# Side-chain swaps in a minibinder against a cyanobacterial MPN domain

The binder covers a surface of helices and loops, with one strand at its edge, where hydrophobic side chains lie among charged ones. The target is an MPN domain-containing protein from Cyanophyceae, possibly just one domain of it, and the binder has 91 residues. Every structure and outcome here is a model's prediction, untested by experiment.

Target sequence: MVLKLSNHHLKAICQHGESTYPNECCGLLLGKVVNDCKTVVEVRATENVWNAEAAQLFSGVEGNRETNQLSNYTISPQTMLEVQKEVRDRTLQIIGIYHSHPNHPAIASECDRLYAWEQYSYIIVSVMAGKAQKLLCWELDSEFNFQAEEIIIVNNLEKSKTK

Starting binder: MLEELLSLLEQMLEVYDKDELKFQRLSNRFLDVIFQQDDEQIKEVIKAAGVEDYDNPEAVMFAYLDIIQNGEISEDLLKELIEDFRKRIAQ

Folding the sequences together gives this model.
């Protein structure tokens, strides 16, 4: 599958990741899916509600989840419910999630894989020393392993969003 | 909708502590069913979860959804939810 988005969408994701550095940011990709093609209509920044309490609970499962090589982001169930209601009203869907990796590569972690939603594309942006560097997209295969997903940049998508 | 949610909870219990990846996938499906519901259907989920009589039933429901989302729900709480869903559906 491929992910289509505009330079405006990429810029929004990168700016969000830079603005929260050295903490992870997260957000949702709202758009459409047609014939194995996901098209982003809107980038929706969300509050990252990850905290030390969640990290403590993860340590019981994996023993080292509080380290900086693990994914430290969470989108609340209330936010997910609210956005799902909104996208239904707009005839859109949630097609993906993005988050940043402060001072680490744009490569999905084992924690990212374990908690990933099979239907979503995952954008990871590497933010090194406060600057967004590399942005990659990932999707789960049938064995639930992340595979690189192609990004196609299409600048006319912004006009579709305003209608 | 309640019967689908109950079936997912039962499948989650079946693989509890046996297959962490499958457990989390079932949990995500459970959450996705809930995320597709309107306000009236969410009220039915609150009743089925057995939390209607709490001071803030919606907050308690979201706390349950949070622990399911993060893979933190205990086996005992999962069994309690299943029992509560079964009782509600039987009514």
């Amino acid at each position: 599958m491929v992910l289509k988005l505009s330079n405006h969408h990429l810029k929004a994701i990168c700016q969000h990741g830079e603005s929260t550095y050295p903490n992870e940011c997260c957000g949702l990709l709202l758009g459409k899916v047609v014939n194995d093609c996901k098209t982003v209509v809107e980038v929706r920044a969300t509050e990252n509600v990850w905290n030390a309490e969640a990290a403590q609970l993860f340590s019981g499962v994996e023993g080292n989840r509080e380290t900086n090589q693990l994914s430290n982001y969470t989108i609340s169930p209330q936010t997910m419910l609210e956005v799902q209601k909104e996208v239904r009203d707009r005839t859109l869907q949630i097609i993906g999630i993005y988050h940043s990796h402060p001072n680490h590569p744009a490569i999905a972690s084992e924690c990212d894989r374990l908690y990933a939603w099979e239907q979503y594309s995952y954008i990871i942006v590497s933010v090194m020393a406060g600057k967004a560097q590399k942005l990659l997209c990932w999707e789960l295969d049938s064995e639930f392993n992340f595979q690189a997903e192609e990004i196609i940049i299409v600048n006319n998508l912004e006009k579709s969003k305003t209608k | 909708m309640l019967e689908e949610l109950l079936s997912l909870l039962e499948q989650m219990l079946e693989v509890y502590d046996k297959d962490e990846l499958k457990f989390q996938r079932l949990s995500n499906r459970f959450l996705d069913v809930i995320f597709q519901q309107d306000d009236e259907q969410i009220k039915e989920v609150i009743k089925a979860a057995g939390v209607e009589d709490y001071d803030n039933p919606e907050a308690v429901m979201f706390a349950y959804l949070d622990i399911i989302q993060n893979g933190e729900i205990s086996e005992d709480l999962l069994k309690e939810l299943i029992e509560d869903f079964r009782k509600r559906i039987a009514q």

At first, the binder's second helix lies along target Leu114 to Glu118 and Phe144, while its fourth crosses target Pro77. Each mutant is built from, and compared with, the current lead, initially the starting binder.

## Gln24 to Trp, Asp32 to Trp, Gln69 to Trp

Q: Binder Gln24 rests against target Leu114 and Tyr115, Asp32 grazes Trp117 and its neighbors, and Gln69 meets Pro77 and hydrogen-bonds to the Ile75 backbone. Can you tell me whether three tryptophans improve or worsen binding?

A: They worsen predicted binding. Trp24 keeps the old partners and the other rings gain contacts, but the bond to Ile75 disappears, as does binder Arg29's salt bridge to target Glu118. The added bulk may not repay these polar losses.

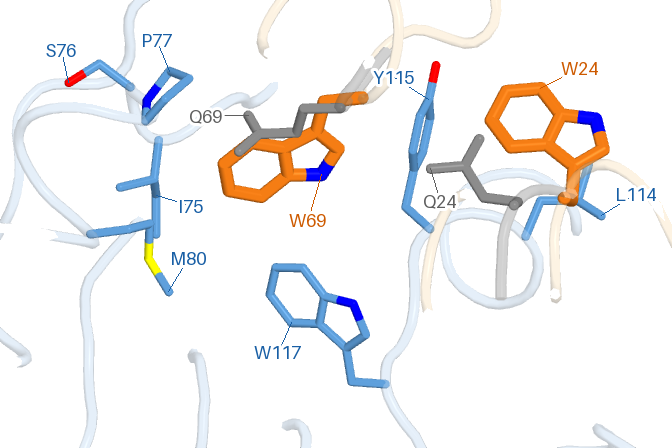
Gln69 to Trp and Gln24 to Trp near target Ile75, Pro77, Leu114 and Tyr115, with old side chains gray, new ones orange and target residues blue. These views use one predicted model apiece and draw its polar contacts as dashes; the description keeps to bonds found in a majority of the models.

## Glu72 to Gln

Q: Binder Glu72, in a loop, only brushes target Phe58. How does glutamine affect affinity?

A: Predicted affinity increases, and this mutant becomes the current lead. Gln72 lightly touches target Arg65 instead. Such faint contact explains little, though shedding a negative charge may help an acidic binder approach a target with acidic patches.

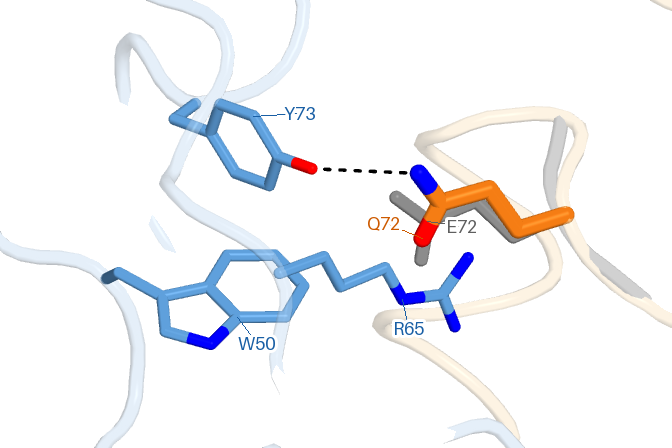
Glu72 to Gln near target Trp50, Arg65 and Tyr73, with the old binder overlaid on the new pose.

## Phe35 to Trp, Gln36 to Ala, Glu52 to Asp

Q: Binder Phe35 nestles among target Pro77, Met80, Leu81, Gln84 and Trp117. Gln36 skims Gln84 and Arg88, and Glu52 has no lasting partner. Do these swaps weaken or strengthen binding?

A: They weaken it greatly in the model. Trp35 loses Pro77, Ala36 only grazes Arg88, and Asp52 stays unpaired. The larger ring may fit poorly, but its effect is not isolated.

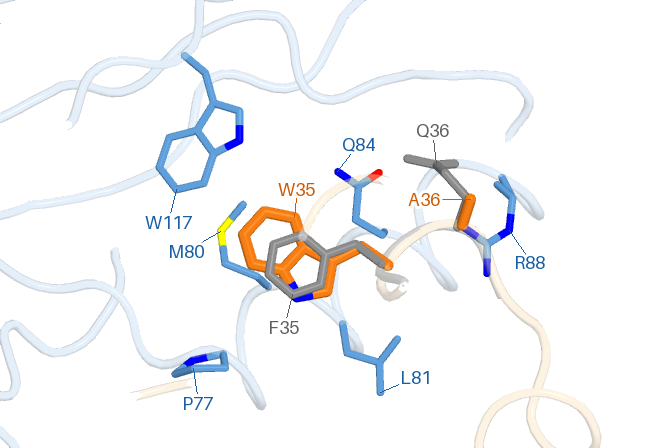
Phe35 to Trp and Gln36 to Ala near target Pro77, Met80, Leu81, Arg88 and Trp117.

## Gln36 to Ser, Tyr64 to Leu, Leu77 to Asp

Q: Binder Gln36 brushes target Gln84 and Arg88, while binder Tyr64 and Leu77 just reach target Phe58. Is binding better or worse with these swaps?

A: It is predicted to be much worse. Ser36 and Leu64 make only faint contact, Asp77 makes none steadily, and binder Phe35 loses target Gln84. Putting a charge in place of a helix's leucine could disturb the binder's own packing.

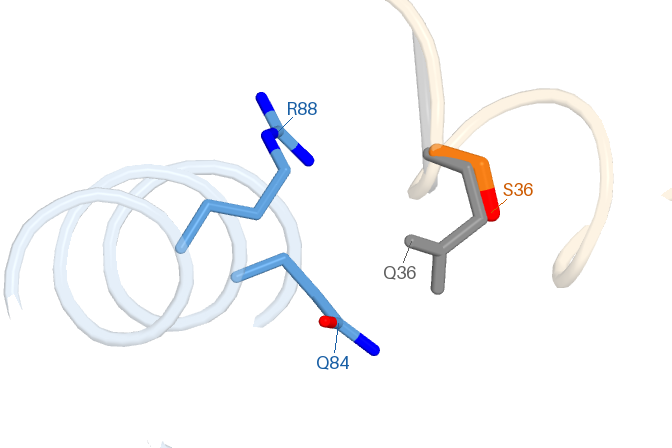
Gln36 to Ser beside target Gln84 and Arg88.

## Gln24 to Trp, Ala63 to Val, Gln72 to Asp

Q: Binder Gln24 meets target Leu114 and Tyr115, Ala63 sits against Ala54 and Phe58, and Gln72 grazes Arg65. What do these swaps do to affinity?

A: Predicted affinity falls sharply, and the model cannot place the binder reliably. With no contacts to read, the cause is uncertain. Branched valine may crowd alanine's spot, and aspartate restores a negative charge at 72.

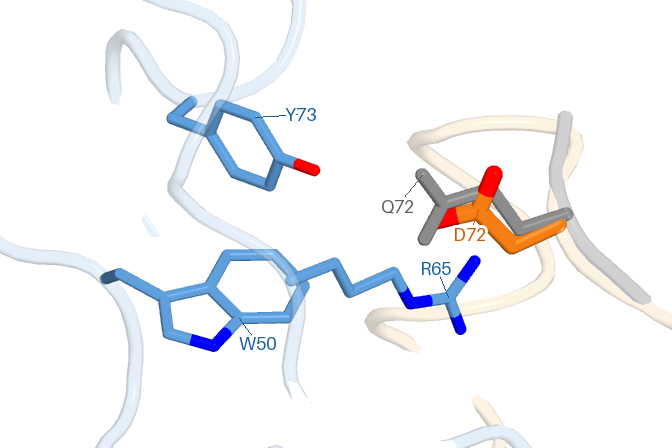
Gln72 to Asp near target Trp50, Arg65 and Tyr73, with the mutant overlaid on the earlier pose.

## Asn28 to Val

Q: Binder Asn28 hydrogen-bonds to the backbone of target Ala116 and leans on Trp117. Does valine weaken or strengthen binding?

A: It weakens predicted binding severely. Val28 still meets Trp117, but its side chain cannot hydrogen-bond, and binder Glu20 and Leu21 lose target Leu114. The asparagine probably holds this helix in register.

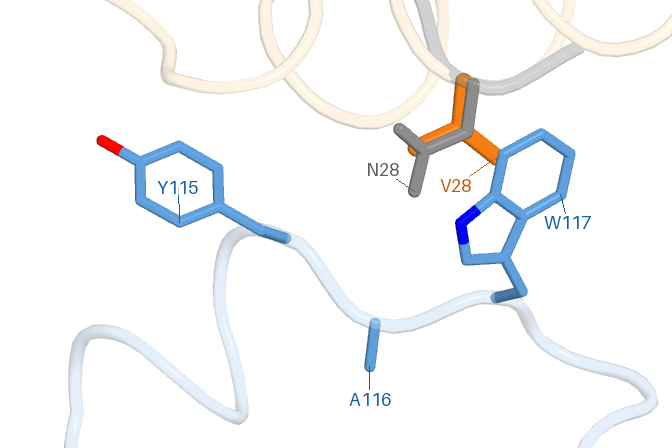
Asn28 to Val beside target Tyr115, Ala116 and Trp117.

## Arg25 to Gln

Q: Binder Arg25 lies against target Phe144. Can you tell me whether glutamine improves or worsens binding?

A: It worsens binding in the model. Gln25 still reaches Phe144, so the contacts offer little explanation. Arginine's positive charge may suit the aromatic ring and the nearby target Glu118.

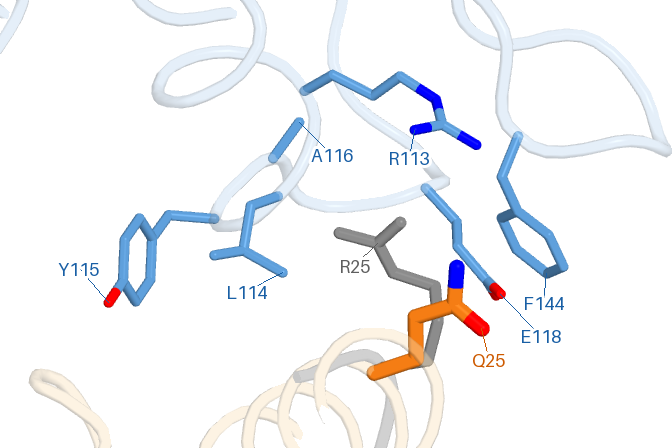
Arg25 to Gln near target Leu114, Glu118 and Phe144.

## Glu20 to Leu, Gln36 to Glu, Phe62 to Trp

Q: Binder Glu20 touches target Leu114, Gln36 skims Gln84 and Arg88, and Phe62 covers Pro77, Gln78 and Leu81. How does affinity respond to these swaps?

A: Computed affinity drops steeply. Leu20 and Trp62 keep their partners and Glu36 still brushes Arg88, leaving the drop unexplained. Tryptophan may be too bulky here, but any of the swaps could be responsible.

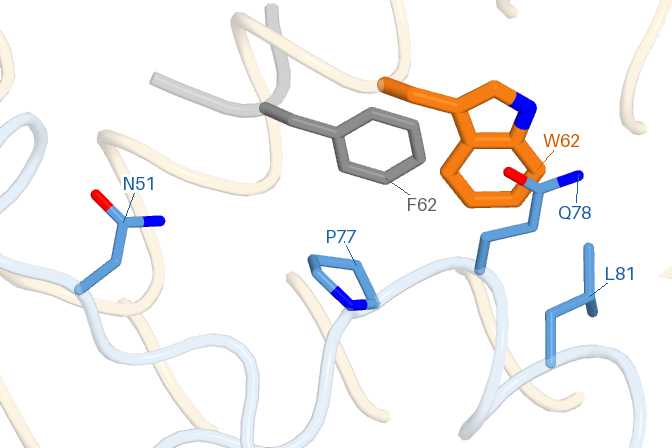
Phe62 to Trp near target Asn51, Pro77, Gln78 and Leu81.

## Leu21 to Gln, Asp39 to Leu, Gly71 to Arg

Q: Binder Leu21 contacts target Leu114 and Phe144, Asp39 forms a salt bridge with Lys85, and loop residue Gly71 grazes Tyr115. Is binding weaker or stronger after these swaps?

A: It is predicted to be far weaker, and no trustworthy pose emerges. The mutant gives up a hydrophobic side chain, a charge pair and glycine's backbone freedom at once, and each loss could matter.

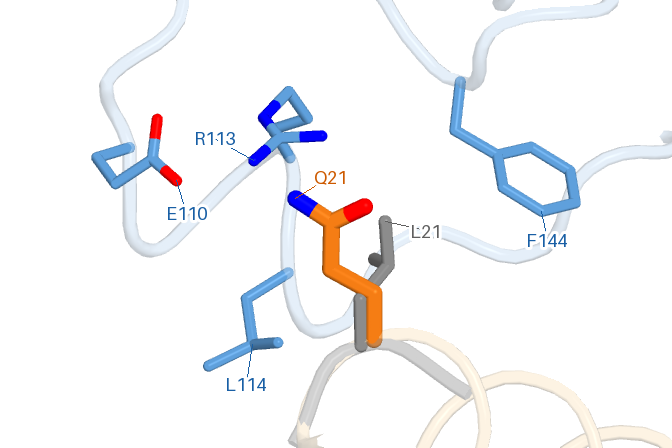
Leu21 to Gln near target Leu114 and Phe144, with the mutant overlaid on the earlier pose.

## Arg25 to Leu, Asp32 to Tyr, Asp66 to Glu

Q: Binder Arg25 meets target Phe144, Asp32 meets Trp117, and Asp66 touches Pro77 while hydrogen-bonding to Asn51. Do these swaps improve or worsen binding?

A: They worsen modelled binding considerably, and the binder shifts. Leu25 leaves Phe144, Tyr32 stays on Trp117, and Glu66 keeps Pro77 but loses the hydrogen bond. The changed reach at 25 and 66 may help unseat the helices.

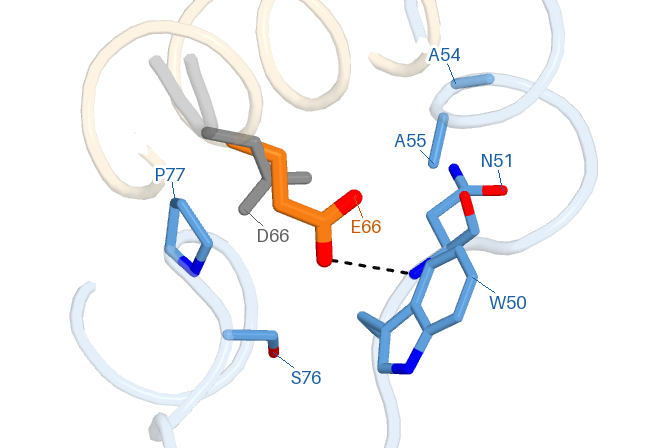
Asp66 to Glu near target Asn51, Ala54 and Pro77.

## Ala59 to Lys, Tyr64 to Lys, Ile67 to Leu

Q: On the binder's fourth helix, Ala59 has no steady partner, Tyr64 brushes target Phe58, and Ile67 rests on that same ring. What is the effect of these swaps on affinity?

A: Predicted affinity increases, so this becomes the current lead, retaining Gln72. Lys59 forms a salt bridge with target Glu53, Lys64 lies against Phe58, and Leu67 spans Ala54 and Phe58. Binder Tyr16 and Asp17 also engage target Arg65, and binder Gln69 hydrogen-bonds to target Thr74. Matched charge and closer packing probably contribute, though no swap can take sole credit.

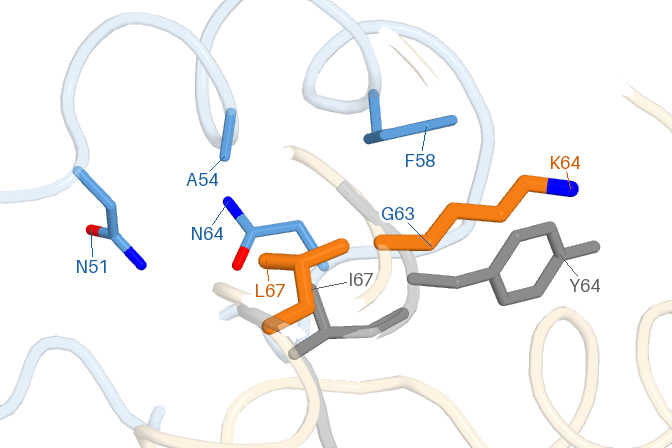
Ile67 to Leu and Tyr64 to Lys near target Asn51, Ala54 and Phe58.

## Arg25 to Trp, Ala63 to Leu, Asp76 to Glu

Q: Binder Arg25 contacts target Phe144, Ala63 contacts Ala54, and Asp76 just reaches Glu62. Do these swaps weaken or strengthen binding?

A: They weaken it greatly in the prediction. Trp25 keeps Phe144, Leu63 adds Glu53, and Glu76 presses against Glu62. Lost positive charge, crowding at 63 and repulsion between glutamates are all plausible causes.

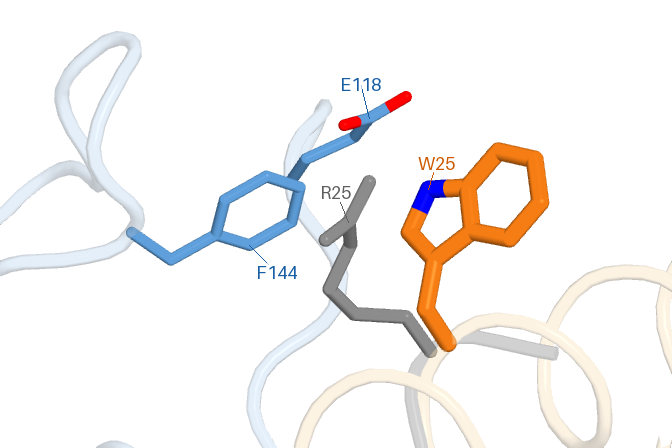
Arg25 to Trp beside target Glu118 and Phe144.

## Gln24 to Arg

Q: Binder Gln24 lies along target Leu114 and Tyr115. Can you tell me whether arginine improves or worsens binding?

A: Neither; the prediction looks neutral, and the current lead stays. Arg24 keeps the same partners, perhaps because its long stem packs much like glutamine's. Binder Tyr16 loses target Arg65 and binder Gln69 loses its bond to target Thr74, without evident cost.

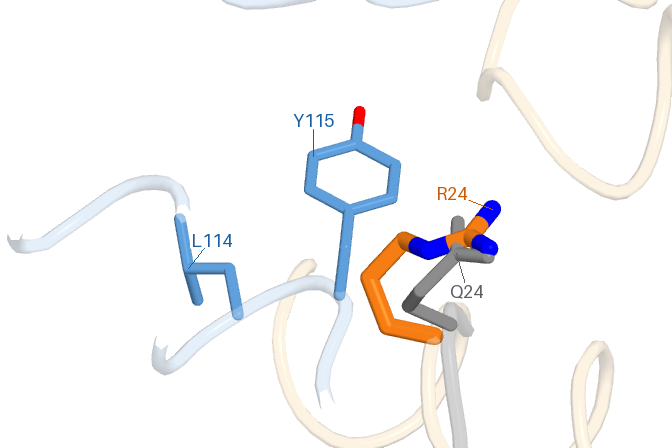
Gln24 to Arg beside target Leu114 and Tyr115.

## Asp17 to Asn, Arg25 to Glu, Arg29 to Pro

Q: Binder Asp17 forms a salt bridge with target Arg65, Arg25 rests on Phe144, and Arg29 grazes Glu118. How does affinity change with these swaps?

A: Predicted affinity decreases sharply. The binder moves, and none of the new residues holds a steady contact. Proline likely distorts the second helix, while the other swaps remove a charge pair and reverse the charge at 25.

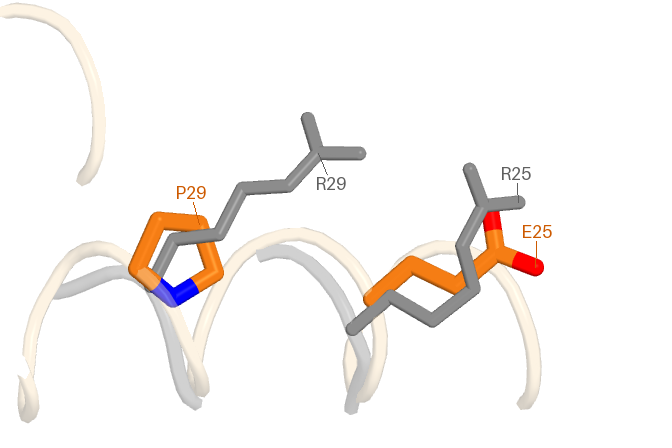
Arg25 to Glu and Arg29 to Pro, with the old binder overlaid on the new pose and no target residue near enough to draw.

## Phe35 to Gln

Q: Binder Phe35 sits among target Pro77, Met80, Leu81, Gln84 and Trp117, its backbone hydrogen-bonded to Arg88. Does glutamine weaken or strengthen binding?

A: It weakens predicted binding. Gln35 retains Met80, Trp117 and the backbone bond but loses the rest. A slimmer, polar side chain probably leaves this largely hydrophobic hollow underfilled.

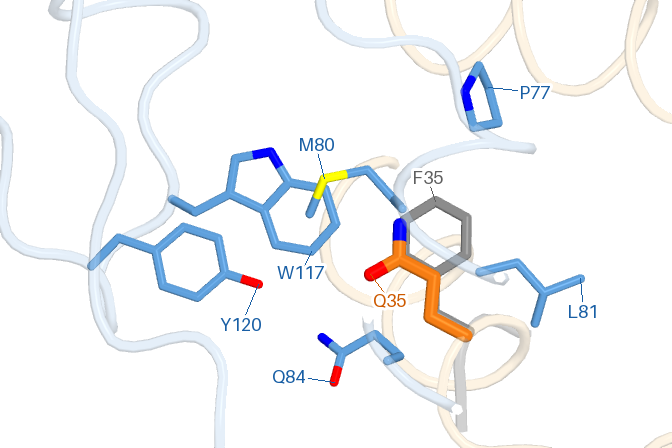
Phe35 to Gln among target Pro77, Met80, Leu81, Gln84 and Trp117.

## Phe62 to Ser

Q: Binder Phe62 covers target Pro77, Gln78 and Leu81. Does serine improve or worsen binding?

A: It worsens predicted binding by a wide margin. Ser62 hydrogen-bonds to the Gln78 backbone, but the ring's packing is gone, and binder Gln69 loses target Thr74 and Pro77. The new bond apparently cannot replace a well-fitted hydrophobic ring.

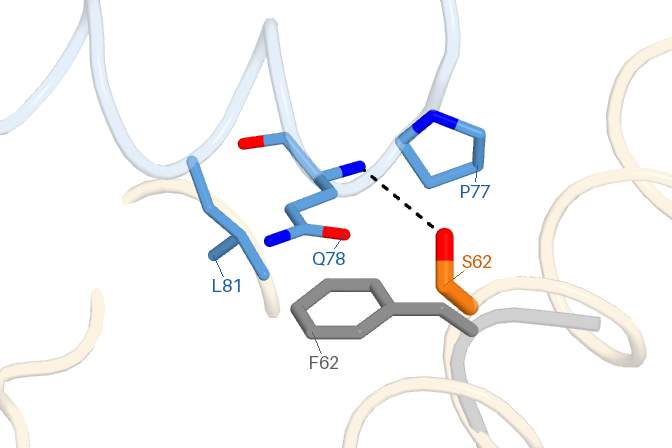
Phe62 to Ser beside target Pro77, Gln78 and Leu81.

## What this target wants from a binder

The best design carries Glu72 to Gln, Ala59 to Lys, Tyr64 to Lys and Ile67 to Leu. It is predicted to bind better than the starting binder, through a confidently modelled interface.

Final binder: MLEELLSLLEQMLEVYDKDELKFQRLSNRFLDVIFQQDDEQIKEVIKAAGVEDYDNPEKVMFAKLDLIQNGQISEDLLKELIEDFRKRIAQ

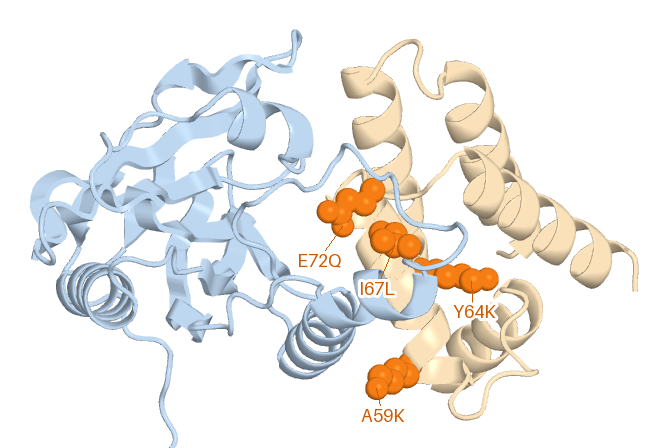
The final complex, with the target pale blue, the binder pale orange and side chains that differ from the start as orange spheres.

The predictions favor phenylalanine at binder positions 35 and 62, around target Pro77 and Leu81. They also favor Asn28 bonding to the target's Ala116 backbone and Arg25 against target Phe144. Single swaps support all four. Binder position 24 accepts glutamine or arginine, and 72 does better with glutamine than glutamate.

Along target Glu53, Ala54 and Phe58, the predictions favor binder Lys59, Lys64 and Leu67 as a group. Weaker evidence, from combined swaps, supports keeping Ala63 small, Leu21 hydrophobic and Asp39 paired with target Lys85.

The predictions argue against shrinking either phenylalanine to a polar residue or removing Asn28's hydrogen bond. Added tryptophans, proline in the second helix and a longer acid facing target Glu62 also look risky, though each appears only alongside other swaps.